The starting design is a 90-residue helical minibinder that lies across an ester cyclase from Bacteroidota, mainly using its third and fourth helices. All structures and binding effects described here are computed predictions, and none has been measured.

Target sequence: MITDQTTDGLAKALTQQEIDTLKTFYGLFSKRDYSVIEQILAPDWQDIPLGPDQQDGPAGYKVLVQGFTEAFPDVIVNVHEIFGTHERAGVRAEMVFTHGNEFMGIPPTNQKLTIAIHEFHHLKNGRLEKTWHLEDWLTMLLQTGAWPAKSN

Starting sequence: GELEELYEKLEEAKDDPEERMEAYVDFLAEQANPLDEEAMEAIREIIAQMVRAIREVDDPEARQYMMMVFSEFFGISEEDLIEFFRRLLR

Predicted structure:
Amino acid sequence: MITDQTTDGLAKALTQQEIDTLKTFYGLFSKRDYSVIEQILAPDWQDIPLGPDQQDGPAGYKVLVQGFTEAFPDVIVNVHEIFGTHERAGVRAEMVFTHGNEFMGIPPTNQKLTIAIHEFHHLKNGRLEKTWHLEDWLTMLLQTGAWPAKSN
Amino acid sequence: GELEELYEKLEEAKDDPEERMEAYVDFLAEQANPLDEEAMEAIREIIAQMVRAIREVDDPEARQYMMMVFSEFFGISEEDLIEFFRRLLR
């Protein structure tokens, strides 16, 4: 085993524990094992921005995932990239689901939606402390056809 | 180019943060080429949410990453986007 004693100011890599935490965080949308939430999120974890009806912290995330999976039973999140350094990680992912229920005020279209997600996380002791997130909602609007292509 | 019209609107808004945010949202919504007022309003709300996601970032690394992502989503160069948000956040 290699002990990394070189802490001479070079950034340390993400640990396997940090990578596993991030994969588990996104995997909740398909695996739905909510018993792991306290292992992967700090009690004071912040989701930034917070949704209008989202409770702060881990309880809010649980309710958010439960609500989403109830509305869209086939939802998954595909993690494409995890990058960064110890305790600070960026993630590029996609949320994929069938638009079988109302979403963001748009009636169901029954199309498969793919929504790009980019998030940046701070972690501590292998748990998420803060998450900043940006989703491509404009492309989602175009996918649903709620945005007319042309007027007559 | 295209950002000159936005910067003129920002100068008109000066130190009113709500007016400046509206100018940013309107400019970005018009890049999507909406066809009617109802569609324009939906796009404004979605873009406002995406802009809020950037405004609420209080960490330099996260901000740089989110700026890069925002630049990619809207096809605005990072240099122009940096100036865009510098004017918003002053």

Binder helix 4 rests on the target strands carrying H118, F120, W132 and L134. Helix 3 runs from the target helix bearing W137 and L141 to the target loop at P49. The end of helix 2 and the following loop meet target W147 and P148. Each variant is made from the parent, meaning the best design so far, and every edit is in the binder.

A62L+M66S changes two helix 4 residues that both sit against target F120 and W132, with M66 also reaching target E119 and H133. Placed in the parent, the pair shifts predicted binding very unfavorably. No reliable pose emerges. Leucine may crowd the aromatic rings while serine gives up methionine's nonpolar reach, but the two effects cannot be separated.

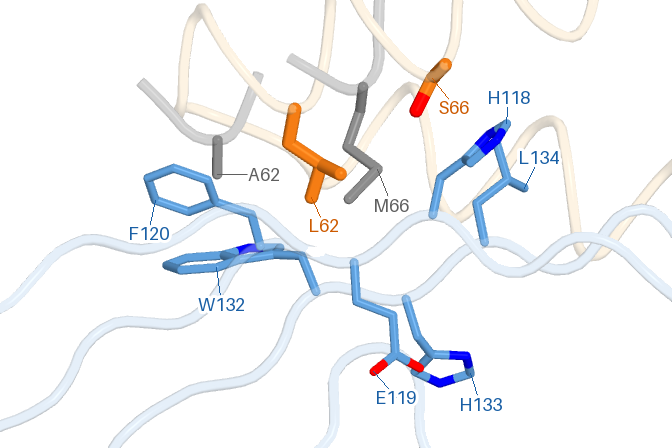
M66S and A62L near target F120, W132 and H133, with old side chains in gray, new ones in orange and target residues in blue. Throughout, dashed lines are the polar contacts of just the one model drawn; a bond that most other predictions lack is treated as absent in the text.

A62G+Y65L+F70N alters A62 again, along with F70, which touches target L134, and Y65, which lies against target F83, H118, E119 and F120. This variant is thought to leave the binder far less able to bind, and its placement is uncertain. One likely cost is that leucine cannot make the tyrosine's hydrogen bonds to target H118 and the backbone of target V91.

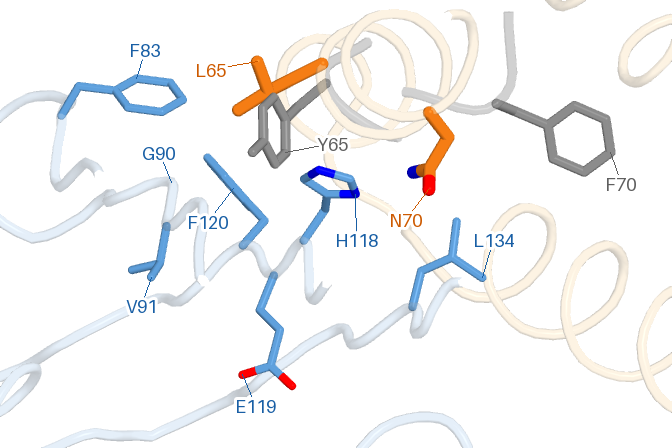
Y65L and F70N near target F83, V91, H118 and L134.

I46L+E56F+V69Y replaces I46, against target W137 and L141; E56, against target P49; and V69, against target H118 and L134. The call is that predicted binding is sharply down. The complex cannot be modelled with confidence. Tyrosine may be too large for valine's place over the strands, though either other edit could contribute.

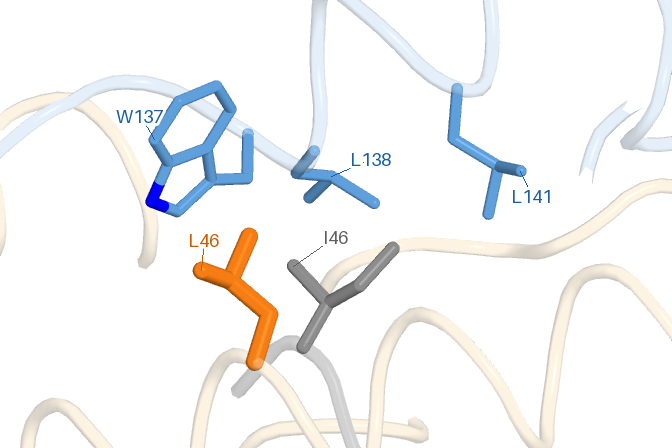
I46L laid onto the parent's pose, beside target W137, L138 and L141.

A32Q+I46V edits the alanine touching target W147 and the isoleucine on target W137 and L141. In the parent, these edits shift modelled binding favorably, and the variant becomes the new parent. Q32 meets target L138, V46 adds that same leucine to its existing partners, and binder M66 gains target L134. A smaller branched side chain may let helix 3 settle against the target helix, although glutamine's longer reach could matter as much.

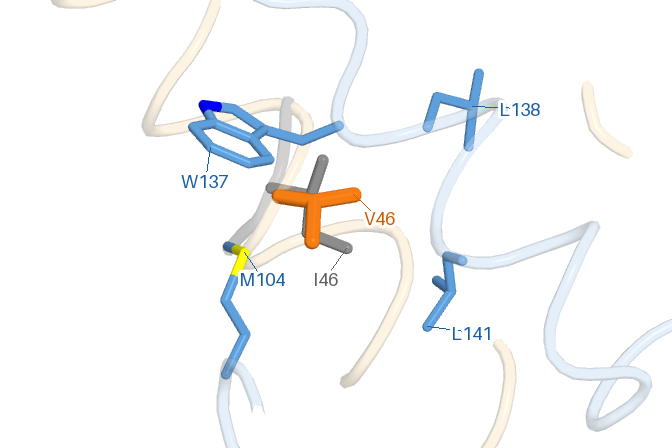
I46V among target M104, W137, L138 and L141.

A53L+E56K+A62K changes two residues resting on target P49 and the alanine against target F120 and W132. The binder is expected to be much less able to bind. There is no dependable pose to inspect, but a long, charged lysine at binder position 62 seems a poor match for a close aromatic surface.

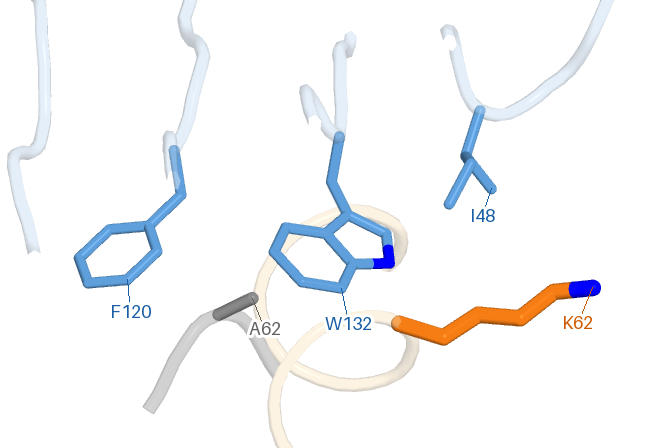
A62K laid onto the parent's pose, near target I48, F120 and W132.

E38Q+A62G+F73H involves E38, which has no lasting target contact, A62 on its aromatic pair, and F73, which lies on target H118, L134 and D136. Here the prediction is that binding is far down. No convincing placement is found. Glycine may weaken helix 4, and the more polar histidine may cover target L134 less well than phenylalanine.

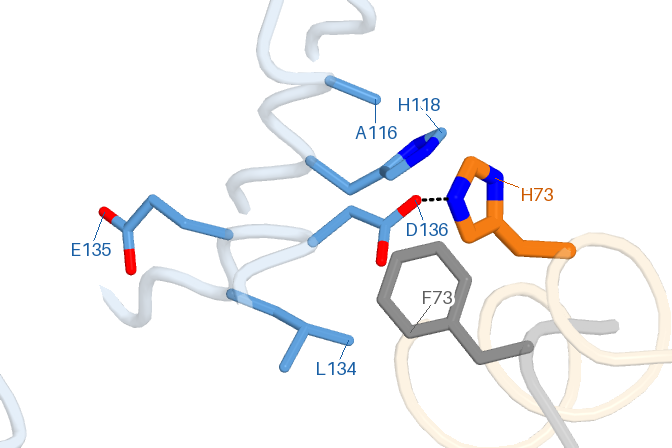
F73H beside target H118, L134 and D136.

E38P+I54N+V57I changes E38 together with I54, which grazes target L134, and V57, which rests on target W132. Adding these to the parent shifts computed binding strongly for the worse. I57 keeps target W132 and P38 brushes target N152, but N54 has no stable partner and binder M66 loses target L134. Proline in a helix and asparagine in a nonpolar position may disturb how helix 3 sits.

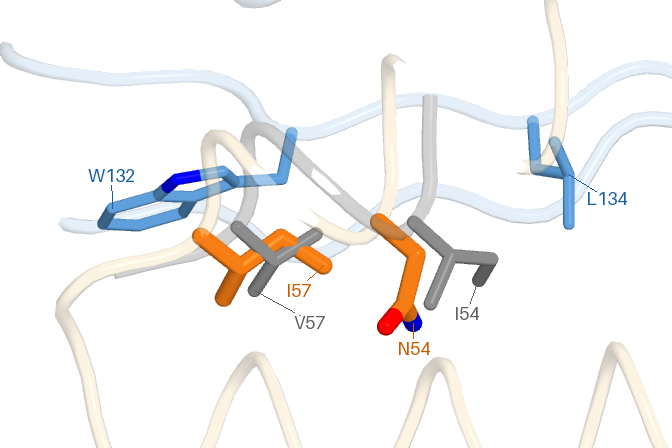
V57I and I54N beside target W132 and L134.

A39L+M50V+D58N replaces A39 on target W147, M50 on target L134, and D58, which only skims target W132. The variant is thought to be far less able to bind. Its contacts cannot be read reliably. Valine has less reach than methionine and suits a helix less well, while leucine may be too bulky beside target W147.

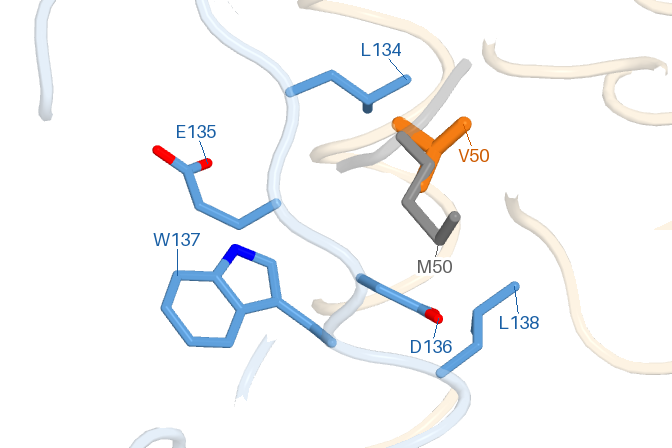
M50V near target L134, W137 and L138.

L35F+A53T enlarges two residues that each touch a proline: L35 meets target P148 and A53 meets target P49. Predicted binding is steeply down, and the binder has no well-defined position. One or both of these target loops may leave little room for extra bulk.

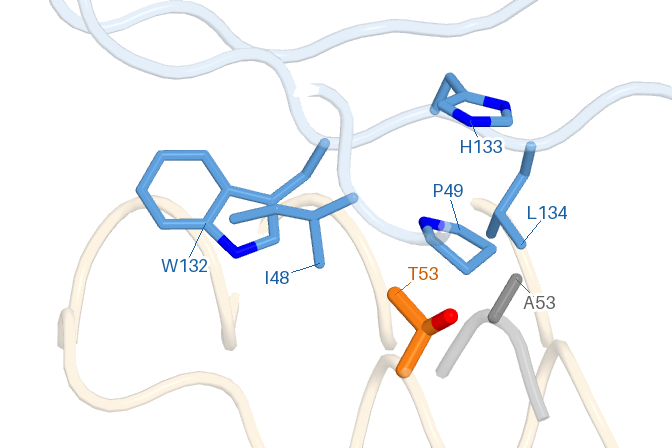
A53T near target I48, P49 and W132.

I43M+D59E+Y65R edits I43, on target L138 and W147; D59, hydrogen-bonded to target H122; and Y65, with its ring and hydroxyl against the target strands. Placed in the parent, the set moves predicted binding very unfavorably. No trustworthy pose results. Arginine probably cannot reproduce the tyrosine's fit, and the longer glutamate may misplace the hydrogen bond.

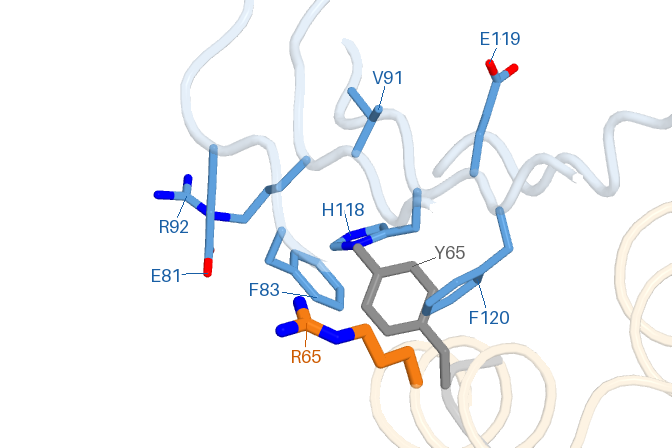
Y65R among target F83, V91, R92, H118 and F120.

Q31N+L35H+A39G changes Q31, which has no steady partner, L35 on target P148, and A39 on target W147. This is expected to leave the binder much less able to bind. It adopts a different pose, in which none of the new residues holds a target contact. Nonpolar contact with this target loop may help set the binder's orientation.

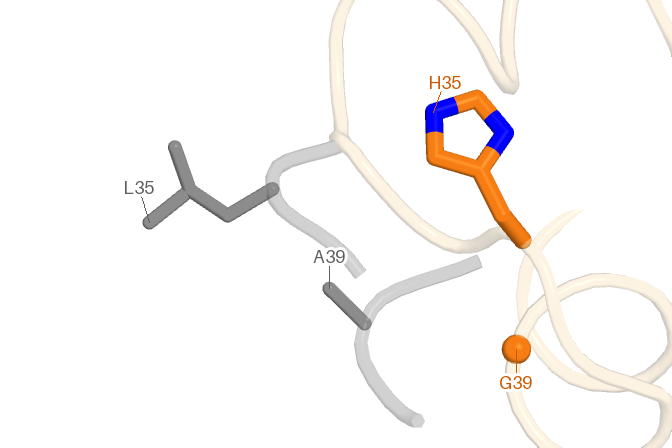
L35H and A39G, with the parent laid onto the new pose and no target residue near enough to draw.

L35F+A62D returns to the leucine on target P148 and the alanine on target F120 and W132. The computed call is that binding is far down. The pose is unresolved. Burying aspartate against aromatic rings is likely to be costly, but L35F also appears in an earlier poor variant and may share the blame.

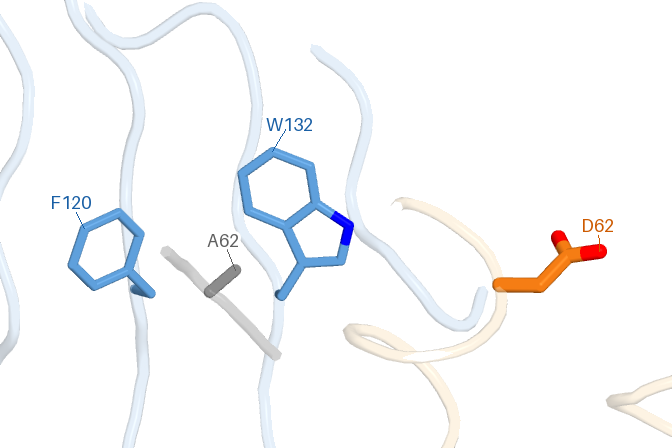
A62D laid onto the parent's pose, beside target F120 and W132.

A39V+V46K+F74Y alters A39 on target W147, V46 on target W137, L138 and L141, and F74 on target L138. In the parent, these edits produce a large unfavorable shift in modelled binding. No pose is well supported. A plausible cause is lysine bringing a charge onto the greasy face of the target helix.

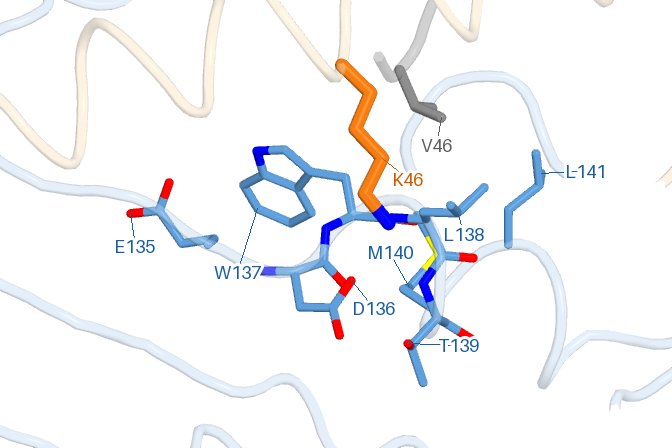
V46K laid onto the parent's pose, near target W137, L138 and L141.

G1S+A62D pairs an edit at the binder's N terminus, which makes no regular target contact, with aspartate in place of the alanine on target F120 and W132. The variant is thought to bind far less well, and again it cannot be placed confidently. Since binder G1 lies outside the interface, this is the strongest hint that position 62 does not tolerate aspartate.

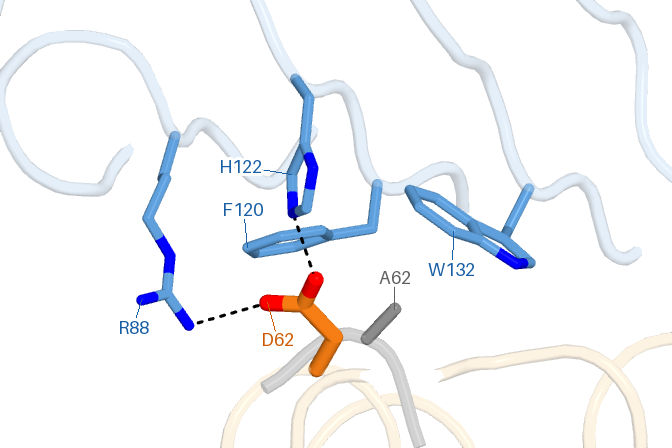
A62D among target R88, F120, H122 and W132.

V46L+Y65D+F70N replaces V46 on the target helix, Y65 on the target strands, and F70, which in this parent only brushes target L134. Predicted binding is heavily down, with no credible pose. Trading two aromatic residues for short polar ones probably strips helix 4 of much of its packing surface.

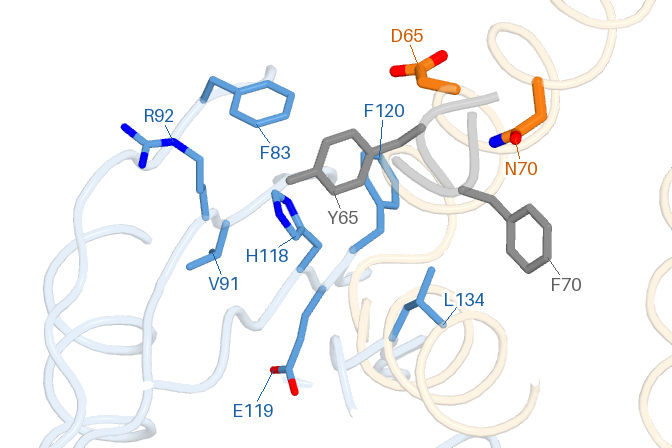
Y65D and F70N laid onto the parent's pose, near target F83, H118, F120 and L134.

L35V+E56D+F73W changes L35 on target P148, E56 on target P49, and F73 on target H118, L134 and D136. Placed in the parent, the set shifts predicted binding favorably, and it is carried forward as the new parent. W73 keeps the old partners and adds target E135, V35 adds target K150, and D56 only grazes target I48, P49 and W132. Elsewhere, binder Q32 takes over from binder A39 on target W147, and binder I54 meets target L134 as binder M50 leaves it for target W137. The broader tryptophan ring may cover the strands better, though no edit can be credited alone.

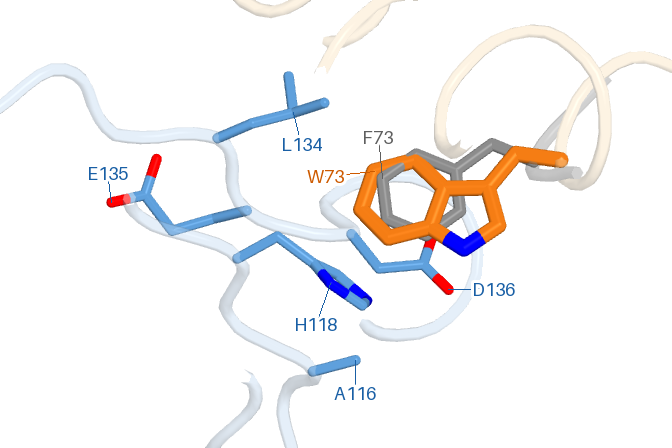
F73W beside target H118, L134, E135 and D136.

A42K+V57L edits A42, against target L141, and V57, against target W132. The variant is thought to leave the binder less able to bind. L57 stays on target W132, but K42 hardly reaches target L141. Binder V35 also loses target K150, and binder I54 loses target L134. The larger side chains may nudge helix 3 out of its close fit.

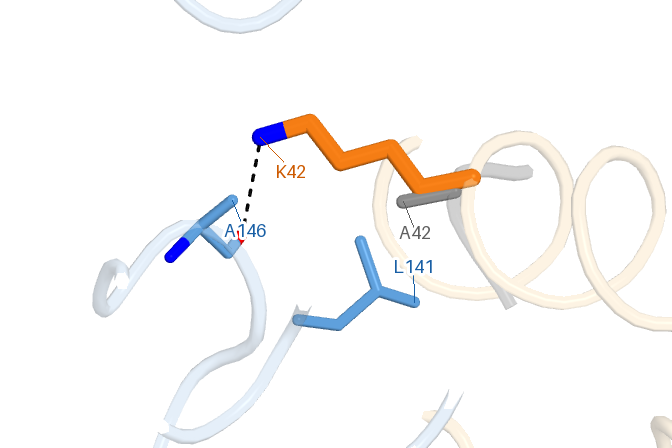
A42K beside target L141 and A146.

M50D+D56E+W73N replaces M50 on target W137 and L138, D56 with its light contacts around target P49, and W73 on target H118 and L134 to D136. The call is that predicted binding is down. D50 meets target L134 and E56 regains target P49, while N73 only skims target D136. Binder A39 recovers target W147 and binder D59 gains a salt bridge to target R88. However, binder Y65 loses its hydrogen bond to target H118, and binder I54 and E61 lose packing against target L134 and R88 respectively. Removing the large ring and placing a charge by a leucine probably outweigh the gains.

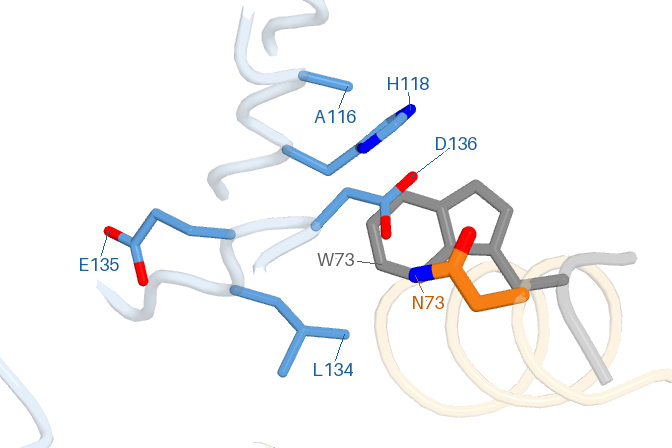
W73N near target H118, L134 and D136.

The best design overall is the start plus A32Q+L35V+I46V+E56D+F73W. It is predicted to bind far better than the starting design, and its interface is modelled with confidence.

Final sequence: GELEELYEKLEEAKDDPEERMEAYVDFLAEQQNPVDEEAMEAIREVIAQMVRAIRDVDDPEARQYMMMVFSEWFGISEEDLIEFFRRLLR

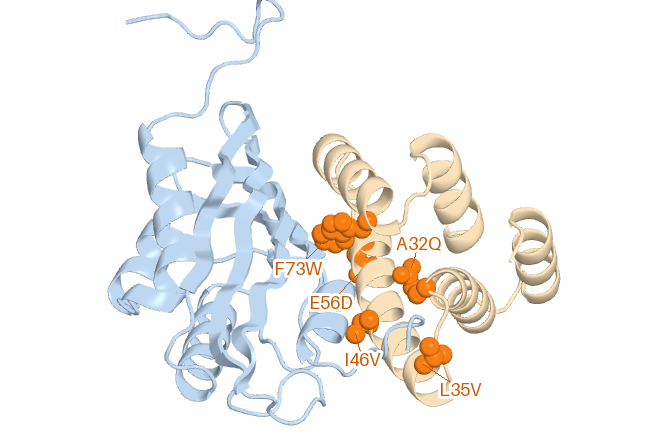
The whole final complex, with the target in pale blue, the binder in pale orange and side chains that differ from the start as orange spheres.

The predictions favor a binder that covers the target's strands with large aromatic residues on helix 4. Tyrosine at binder position 65 supplies both packing and hydrogen bonds to target H118 and the V91 backbone, and tryptophan at 73 spans target H118 and L134 to D136. Binder M66 and V69 provide nonpolar contact between them, while a small alanine at 62 fits against target F120 and W132. At the edge of this patch, binder V57 rests on target W132, binder D59 hydrogen-bonds to target H122, and binder E61 forms a salt bridge with target R88.

Against target W137, L138 and L141, the favored surface is nonpolar, with compact residues at binder positions 42 and 46 and methionine at 50. Binder Q32, V35 and I43 engage the target loop from W147 to K150, and a small binder A53 meets target P49. The predictions disfavor charge at binder positions 42, 46, 50 and 62, extra bulk at 53 or 62, glycine at 62, and loss of the large rings at 65 and 73. Because every variant combines edits, each of these preferences is an inference from the overall pattern.